Nanobody design against an acylphosphatase

The target was an acylphosphatase from Actinomycetes: MADRLTAYVHGLVQGVGFRWWVRGEAVELDLTGSATNLPDGRVCVVAEGSGDHLEELLHRLQEKRTSHRRPGRVDRVAFKWSPAKGERGFSVE

The starting nanobody, numbered sequentially along its chain, was: QVQLQESGGGLVQAGGSLRLSCAASGSTGNIYRSGWYRQAPGKLRELVAAIRSSGSTRYADSVKGRFTISRDNAKNTVYLQMNSLKAEDTAVYYCNAEKREGDFFVGYWGQGTQVTVSS

Backbone model:
């Protein structure tokens, strides 16, 4: 019963089109939120929407070998679930 | 770093049984939740069953009473006993483990094992 996913993605995820890929996947899944480059090289993904679609986005982020043309390389995803805060649209930051 | 290896999938007739195993290796401490998910062609991956470190379990409505998740801590292995199998249970079954790290979790996945239920 979570409405919000927060995920910190480690790996080769900056400068490779990863945030724009996340936005594309999120839009396909009717999710709102953001994908934000962090100073330490991680990307922070916030997504809100249906639980099933949130879990699917999380699975796509976690795959070692992507089935959805994810750019870069994801080594580790740290995540948590929380109540929705009312994200609108999906921004790349 | 956790590696998960599923086994036990295969072809089985409707009404039959299979037992899936998920062996965990590597840094297996602090695994908070383990579970089984499945994905049929054209569908999203869905939770089938989960077991927490406390021993509490959760099942998808479609498998309650037919499937049982269990854990052998000495072997770092999680099992899914699947009884009374139906054609609709046909899918690739994936093992998942989530380690607690502070306020966050880190998830790991196996490569999947095919279960095919024939009529």
């Amino acid at each position: 019963m979570a409405d919000r996913l927060t995920a910190y993605v480690h790996g080769l995820v900056q400068g490779v089109g990863f945030r724009w890929w996340v936005r594309g996947e999120a839009v396909e899944l009717d999710l709102t939120g953001s994908a934000t480059n962090l100073p330490d090289g991680r990307v922070c993904v916030v997504a809100e929407g249906s639980g099933d679609h949130l879990e699917e986005l999380l699975h796509r982020l976690q795959e070692k070998r992507t089935s959805h043309r994810r750019p870069g390389r994801v080594d580790r995803v740290a995540f948590k679930w929380s109540p929705a805060k009312g994200e609108r649209g999906f921004s790349v930051e | 770093q956790v590696q998960l290896q599923e086994s036990g999938g295969g072809l089985v007739q409707a009404g039959g049984s299979l037992r899936l195993s998920c062996a965990a290796s590597g840094s297996t401490g602090n695994i908070y939740r383990s579970g089984w998910y499945r994905q049929a062609p054209g569908k999203l991956r869905e939770l089938v069953a989960a077991i927490r470190s406390s021993g509490s379990t959760r099942y998808a409505d479609s498998v309650k009473g037919r499937f049982t998740i269990s854990r052998d801590n000495a072997k770092n292995t999680v099992y899914l006993q699947m009884n009374s199998l139906k054609a609709e249970d046909t899918a690739v079954y994936y093992c998942n483990a989530e380690k607690r790290e502070g306020d966050f979790f880190v998830g790991y996945w196996g490569q999947g094992t095919q279960v095919t239920v024939s009529s």

All structures and binding effects described here are computed predictions, and none was measured.

Step 1. E98S+E101Y+D103N was predicted to be very harmful. In the starting binder's CDR3 loop, E98 lay against target F79, E101 formed a salt bridge with target R76, and D103 grazed target K80. The edits removed three negative charges at once, and the variant could not be placed reliably on the target. No single edit could be blamed, and the starting sequence remained the working design.

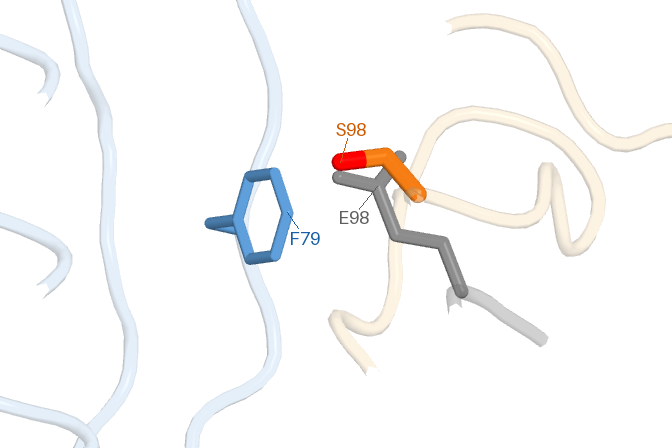
E98S near target F79, with the old side chain in gray, the new one in orange and target residues in blue. The close-ups each come from a single predicted structure, whose polar contacts are dashed; the description keeps to bonds found in a majority of the models.

Step 2. F105I+G107F+Y108R, also in CDR3, was predicted to be severely harmful. Binder F105 had rested on target F79 and shared a backbone hydrogen bond with it. G107 had just brushed target Q62, V77 and F79, while Y108 had no lasting contact. The variant's position was uncertain. Losing the ring at 105 or crowding the space at 107 could have been responsible, and the edits were dropped.

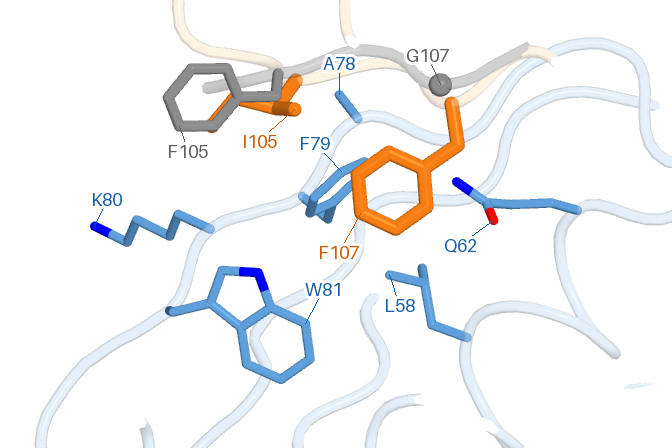
F105I and G107F laid onto the earlier design's pose, near target L58, Q62, F79 and W81.

Step 3. R33K+S34T+V106L was predicted to be helpful and became the working design. Binder positions 33 and 34, in CDR1, made no consistent target contact before or after. In CDR3, L106 lay against target R76 and A78, as valine had. Leucine's extra carbon may have filled that space better, but an indirect contribution from the CDR1 edits could not be excluded.

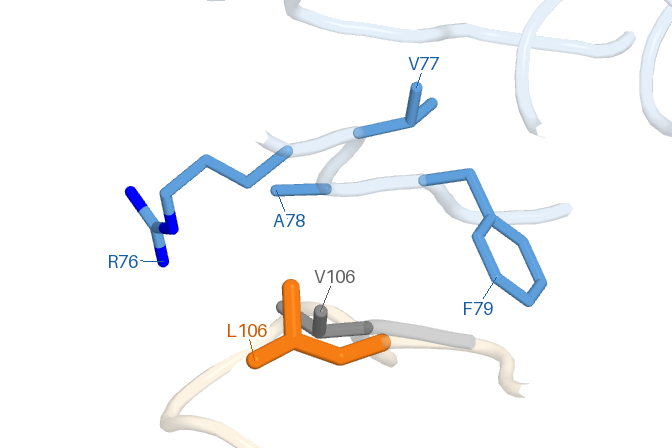
V106L beside target R76, V77, A78 and F79.

Step 4. E101Y, this time alone, was predicted to be helpful and was carried forward. Binder E101 had paired its charge with target R76. Tyrosine replaced that salt bridge with a hydrogen bond to the same arginine and also settled against target A78. An exposed salt bridge often adds little because water competes for both charges, so a polar contact combined with nonpolar burial was plausibly worth more.

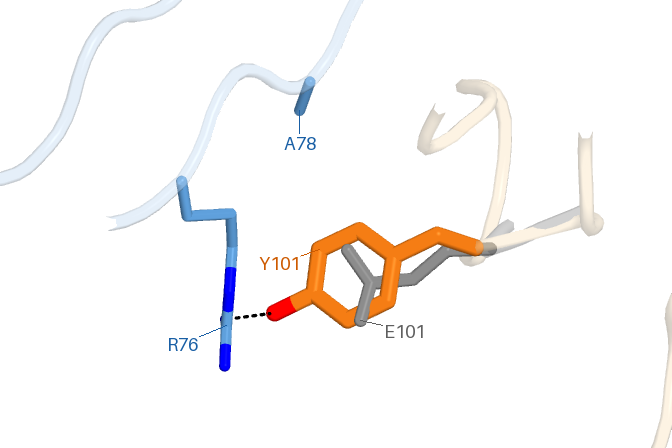
E101Y with target R76 and A78.

Step 5. For G107Y, the predicted effect was strongly harmful. Where the binder's glycine had hardly met the target, tyrosine formed a hydrogen bond to target E55 and pressed against L58, Q62 and F79. These added contacts did not explain the loss. Glycine allows close approach and backbone angles that other residues resist, so the ring may have been accommodated only with strain. G107 was retained.

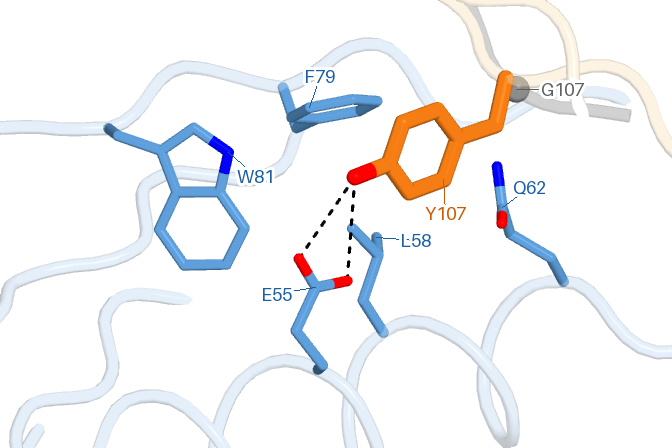
G107Y among target E55, L58, Q62, F79 and W81.

Step 6. E98W+F104Q was also predicted to be very harmful and was discarded. Binder F104, in CDR3, had covered target Y8, A78, F79 and K80, a strand surface offering rings and hydrocarbon segments. Glutamine put a polar amide there, while tryptophan added bulk where E98 had met target F79. Either could have disrupted the fit, but no dependable arrangement of the complex emerged to tell them apart.

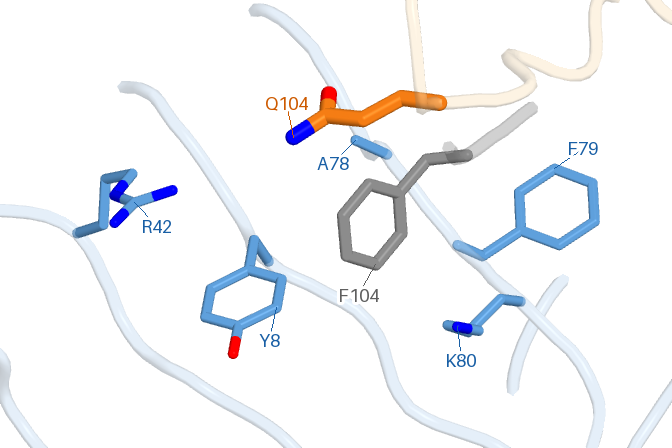
F104Q laid onto the earlier design's pose, near target Y8, A78, F79 and K80.

Step 7. The pair E98N+Y101D was predicted to be harmful by a wide margin. Binder D101 restored a salt bridge to target R76 but gave up tyrosine's contact with A78, and N98 only skimmed target F79. As in step 4, charge pairing seemed a poor substitute for close packing, although the two edits could not be weighed separately. The working design kept E98 and Y101.

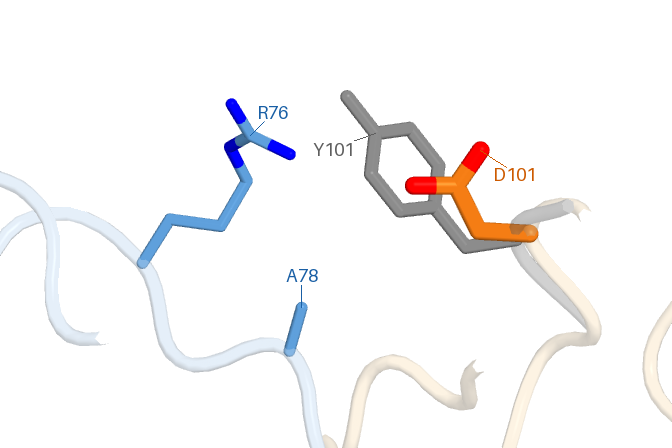
Y101D with target R76 and A78.

Step 8. D103E was predicted to be harmless, though it brought no clear gain. The binder's acidic side chain grew by one methylene and still made only glancing contact with target K80. This suggested a peripheral position where the length of the acid mattered little. D103 stayed.

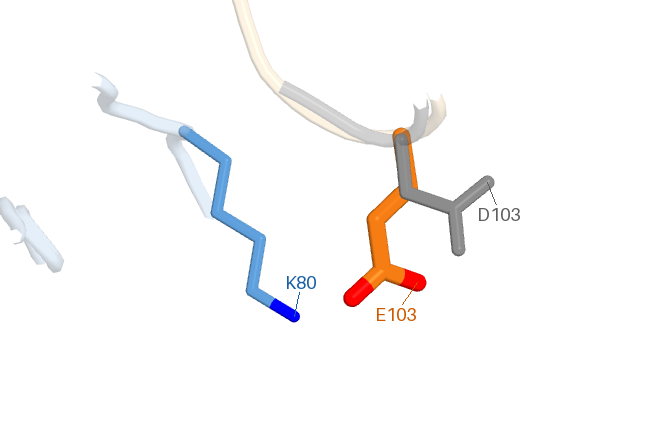
D103E near target K80.

Step 9. L106M was predicted to be harmful. The binder's methionine reached the same target residues as leucine, R76 and A78, but the nearby hydrogen bond from binder Y101 to target R76 disappeared. A longer, more flexible chain may have unsettled the arginine that positions 101 and 106 shared. Leucine was kept.

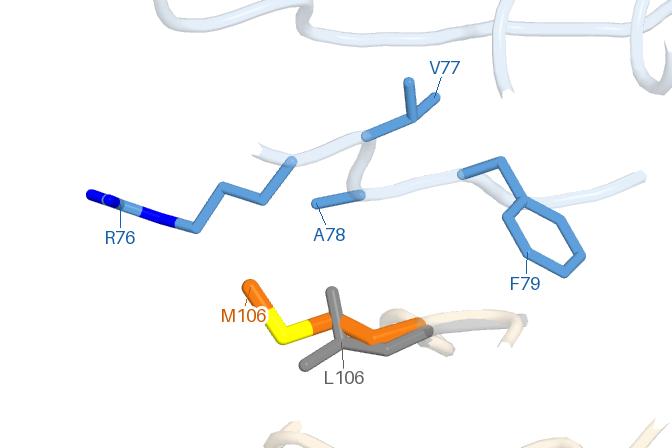
L106M beside target R76, V77, A78 and F79.

Step 10. Prediction marked F104I as harmful, and it was not adopted. Isoleucine in the binder still touched target A78 and K80 but no longer reached Y8 or F79. Binder Y101 also lost its hydrogen bond to target R76. Being nonpolar was apparently not enough at 104, since a side chain branched next to the backbone covered less of the surface.

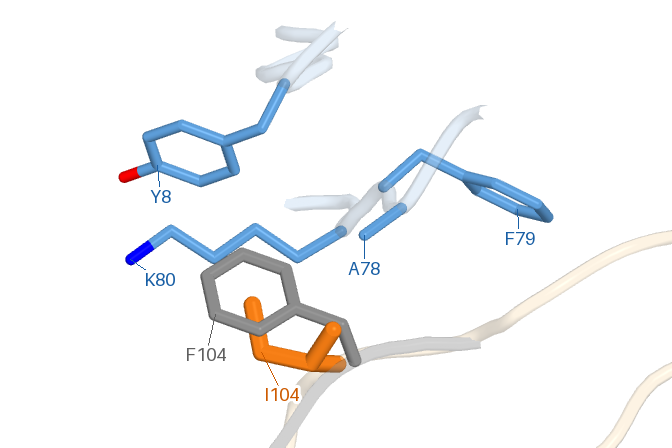
F104I with target Y8, A78, F79 and K80.

Step 11. Together, Y101H+F105W was predicted to be harmful. Binder H101 still hydrogen-bonded to target R76 but lost contact with A78. W105 preserved both the backbone bond and the packing with target F79. Elsewhere, a hydrogen bond in the working design between framework Y37 and target E55 was lost. The smaller ring at 101, the larger one at 105, or both may have worsened the fit, and neither was kept.

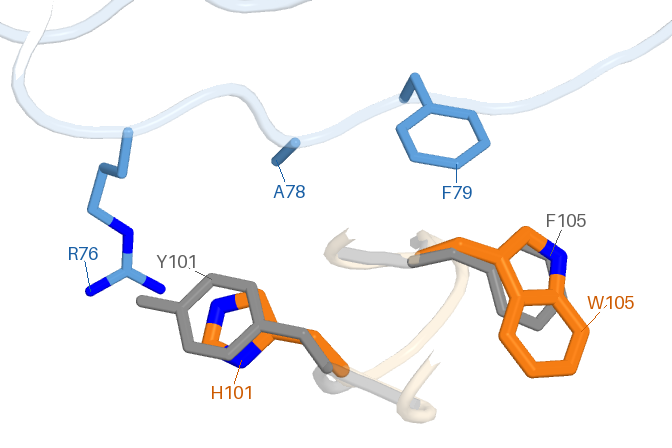
F105W and Y101H with target R76, A78 and F79.

Step 12. Y101F+F104I+F105P was predicted to be severely harmful, leaving the working design unchanged. The model could not settle on a binding position. Binder F101 lacked the hydroxyl suited to bonding with target R76, and I104 had already fared poorly alone. Proline has no backbone NH and restricts the chain's shape, so P105 may also have broken the backbone pairing with target F79.

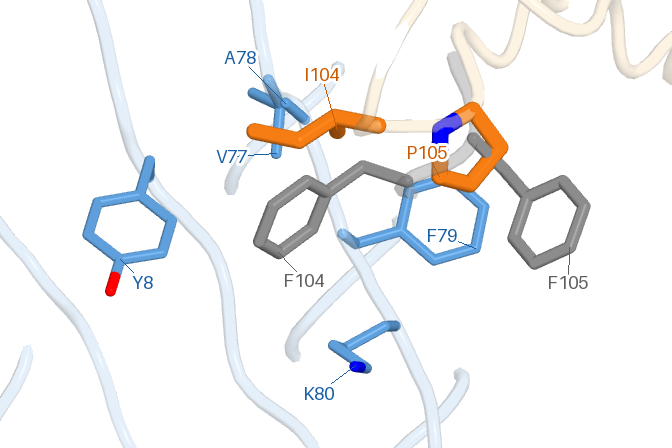
F104I and F105P laid onto the earlier design's pose, near target Y8, A78, F79 and K80.

Step 13. R52Y+F104L was predicted to be helpful, and both edits entered the working design. Binder position 52, in CDR2, had no persistent target contact with either side chain. L104 retained phenylalanine's reach across target Y8, A78, F79 and K80. Leucine branches one carbon farther out than isoleucine, which may explain its fuller coverage. An aromatic ring was evidently dispensable here, but the contacts did not reveal which edit produced the gain.

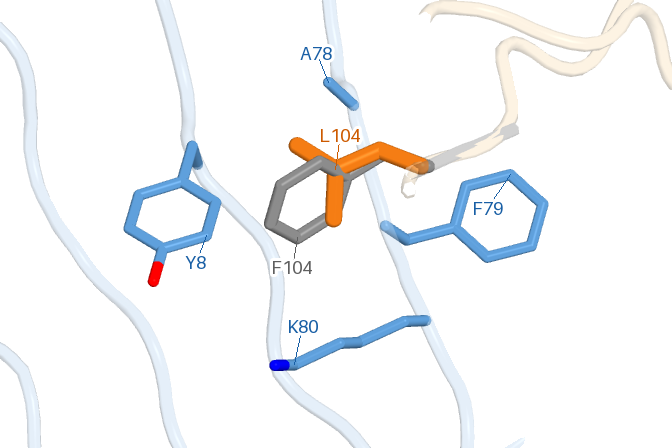
F104L with target Y8, A78, F79 and K80.

Step 14. A large harmful effect was predicted for G107E, which was rejected. Binder G107 had sat close to target Q62, V77 and F79, and with glutamate the complex had no trustworthy geometry. Burying a charge there may have been costly. Since neutral tyrosine had also fared badly, the simpler inference was that the position needed glycine's small size or backbone freedom.

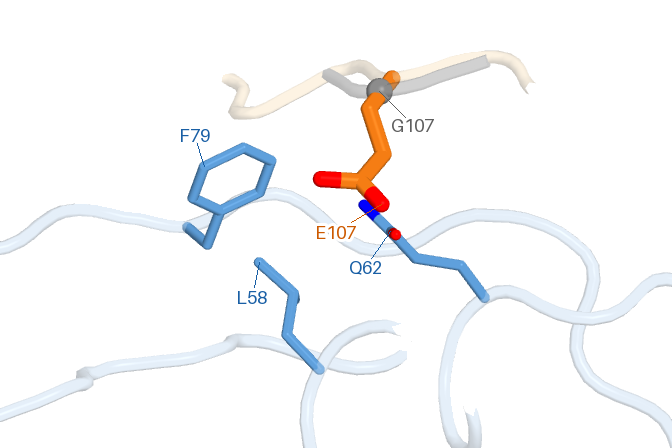
G107E laid onto the earlier design's pose, near target L58, Q62 and F79.

Step 15. F105K on its own was predicted to be very harmful. Binder K105 kept the backbone hydrogen bond to target F79 and still lay against that residue, but binder Y37 lost its bond to target E55. A flexible, charged chain was probably a poor replacement for a flat, nonpolar ring beside F79. Backbone pairing alone did not preserve the predicted binding, and F105 remained.

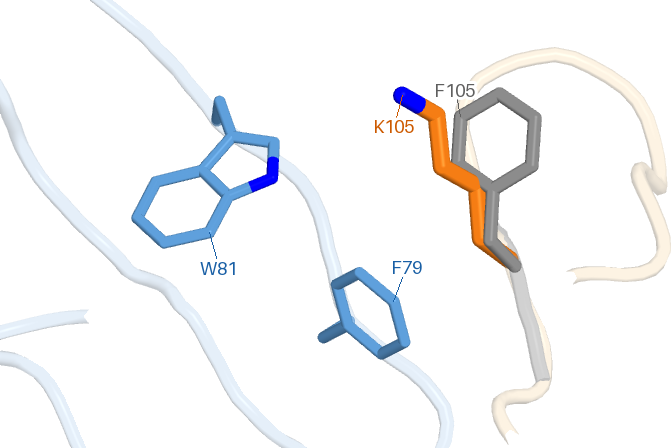
F105K near target F79 and W81.

Step 16. F105K+L106V+G107Q was likewise predicted to be strongly harmful. Binder K105 and V106 kept their positions' target partners, while Q107 hydrogen-bonded to target Q62 and leaned on Q62 and F79. Binder D103 gained a salt bridge to target K80. However, binder Y37, E98 and Y101 lost their contacts with target E55, F79 and A78, respectively. The new polar bonds did not rescue a design containing K105, and the set was dropped.

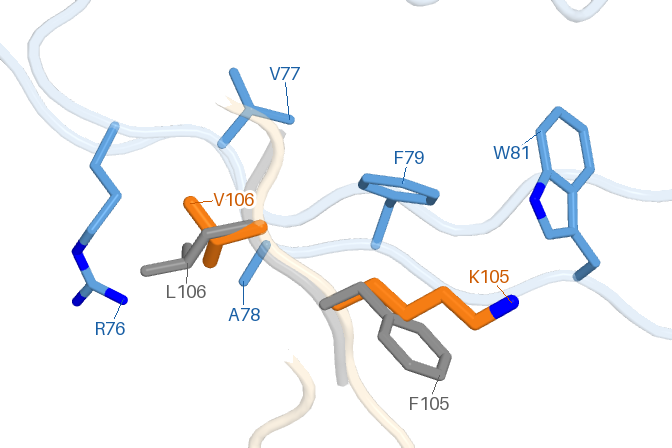
L106V and F105K with target R76, A78, F79 and W81.

Step 17. The combination Y101A+F105I+L106Y was predicted to be harmful and was not kept. Binder A101 lost tyrosine's hold on target R76 and A78, whereas I105 and Y106 preserved their predecessors' contacts. Binder D103 again paired with target K80, but Y37 lost its bond to target E55, and binder E98 and L104 both parted from target F79. These scattered changes suggested a shifted loop, without singling out an edit.

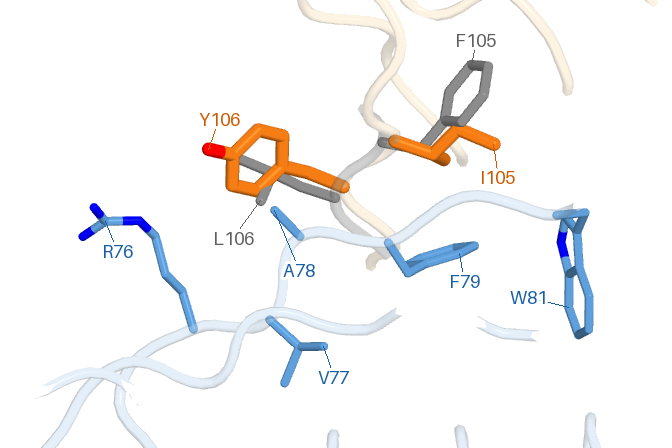
L106Y and F105I with target R76, A78, F79 and W81.

Step 18. E98P+F105M was predicted to be highly harmful and was set aside. Both original binder residues had rested against target F79, and the variant had no reliable placement. Proline may have distorted the base of CDR3, while methionine removed the ring at 105. Every variant altered at 98 had fared very poorly, but always with other edits present.

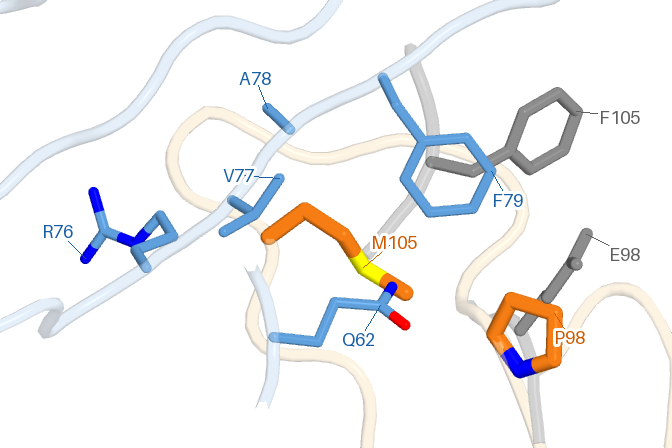
F105M and E98P laid onto the earlier design's pose, near target Q62, R76, A78 and F79.

Step 19. L104W was predicted to be harmful, so leucine stayed. The binder's tryptophan still spanned target Y8, A78, F79 and K80, but other contacts changed. Framework Y37 gained contact with target H59 while losing its hydrogen bond to E55. Framework R45 lost its hydrogen bond to target H59, and binder Y101 left target A78. The larger ring may have nudged the whole nanobody out of its earlier fit.

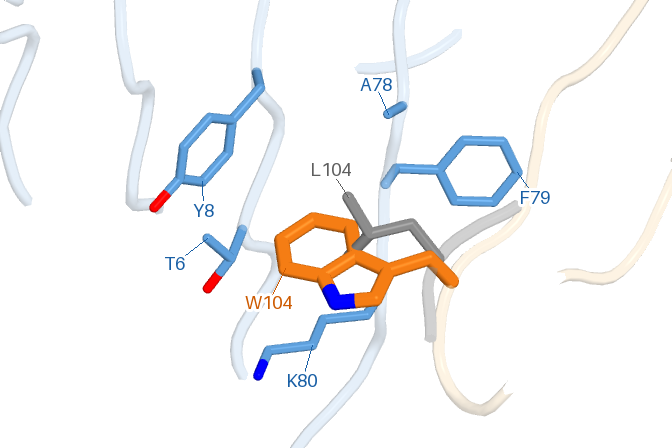
L104W with target Y8, A78, F79 and K80.

The best design overall came from step 13 and carried R33K+S34T+R52Y+E101Y+F104L+V106L. It was predicted to bind far better than the start, with a confidently modelled interface. Its sequence was: QVQLQESGGGLVQAGGSLRLSCAASGSTGNIYKTGWYRQAPGKLRELVAAIYSSGSTRYADSVKGRFTISRDNAKNTVYLQMNSLKAEDTAVYYCNAEKRYGDLFLGYWGQGTQVTVSS

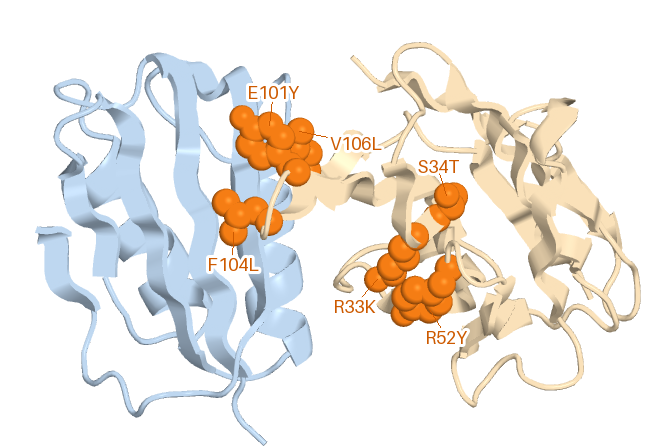
The whole final complex, with the target in pale blue, the binder in pale orange and side chains that differ from the start as orange spheres.

The predictions favored a CDR3 fitted along the target strand from R76 to K80. Binder position 101 did best as tyrosine, which both hydrogen-bonded to target R76 and covered A78. Position 104 suited leucine or phenylalanine, nonpolar side chains able to reach target Y8 and F79 without tryptophan's bulk. F105 supplied a backbone bond and a nonpolar ring against target F79, and leucine at 106 fitted against target R76 and A78. Both leucines arrived alongside other edits, so their individual benefits remained uncertain. Binder E98, next to target F79, appeared worth preserving, while 103 accepted either acid.

The binder's framework held the target's helix, with Y37 bonded to E55, L44 against E56, R45 bonded to H59, and W109 against H59 and bonded to Q62. These residues were never edited, but several poorer CDR3 variants lost the Y37 bond.

The predictions argued against replacing binder G107, putting lysine at 105 or methionine at 106, and using isoleucine or tryptophan at 104. They favored side chains that fitted the strand while preserving the helix contacts, over added bulk or salt bridges gained at the expense of packing.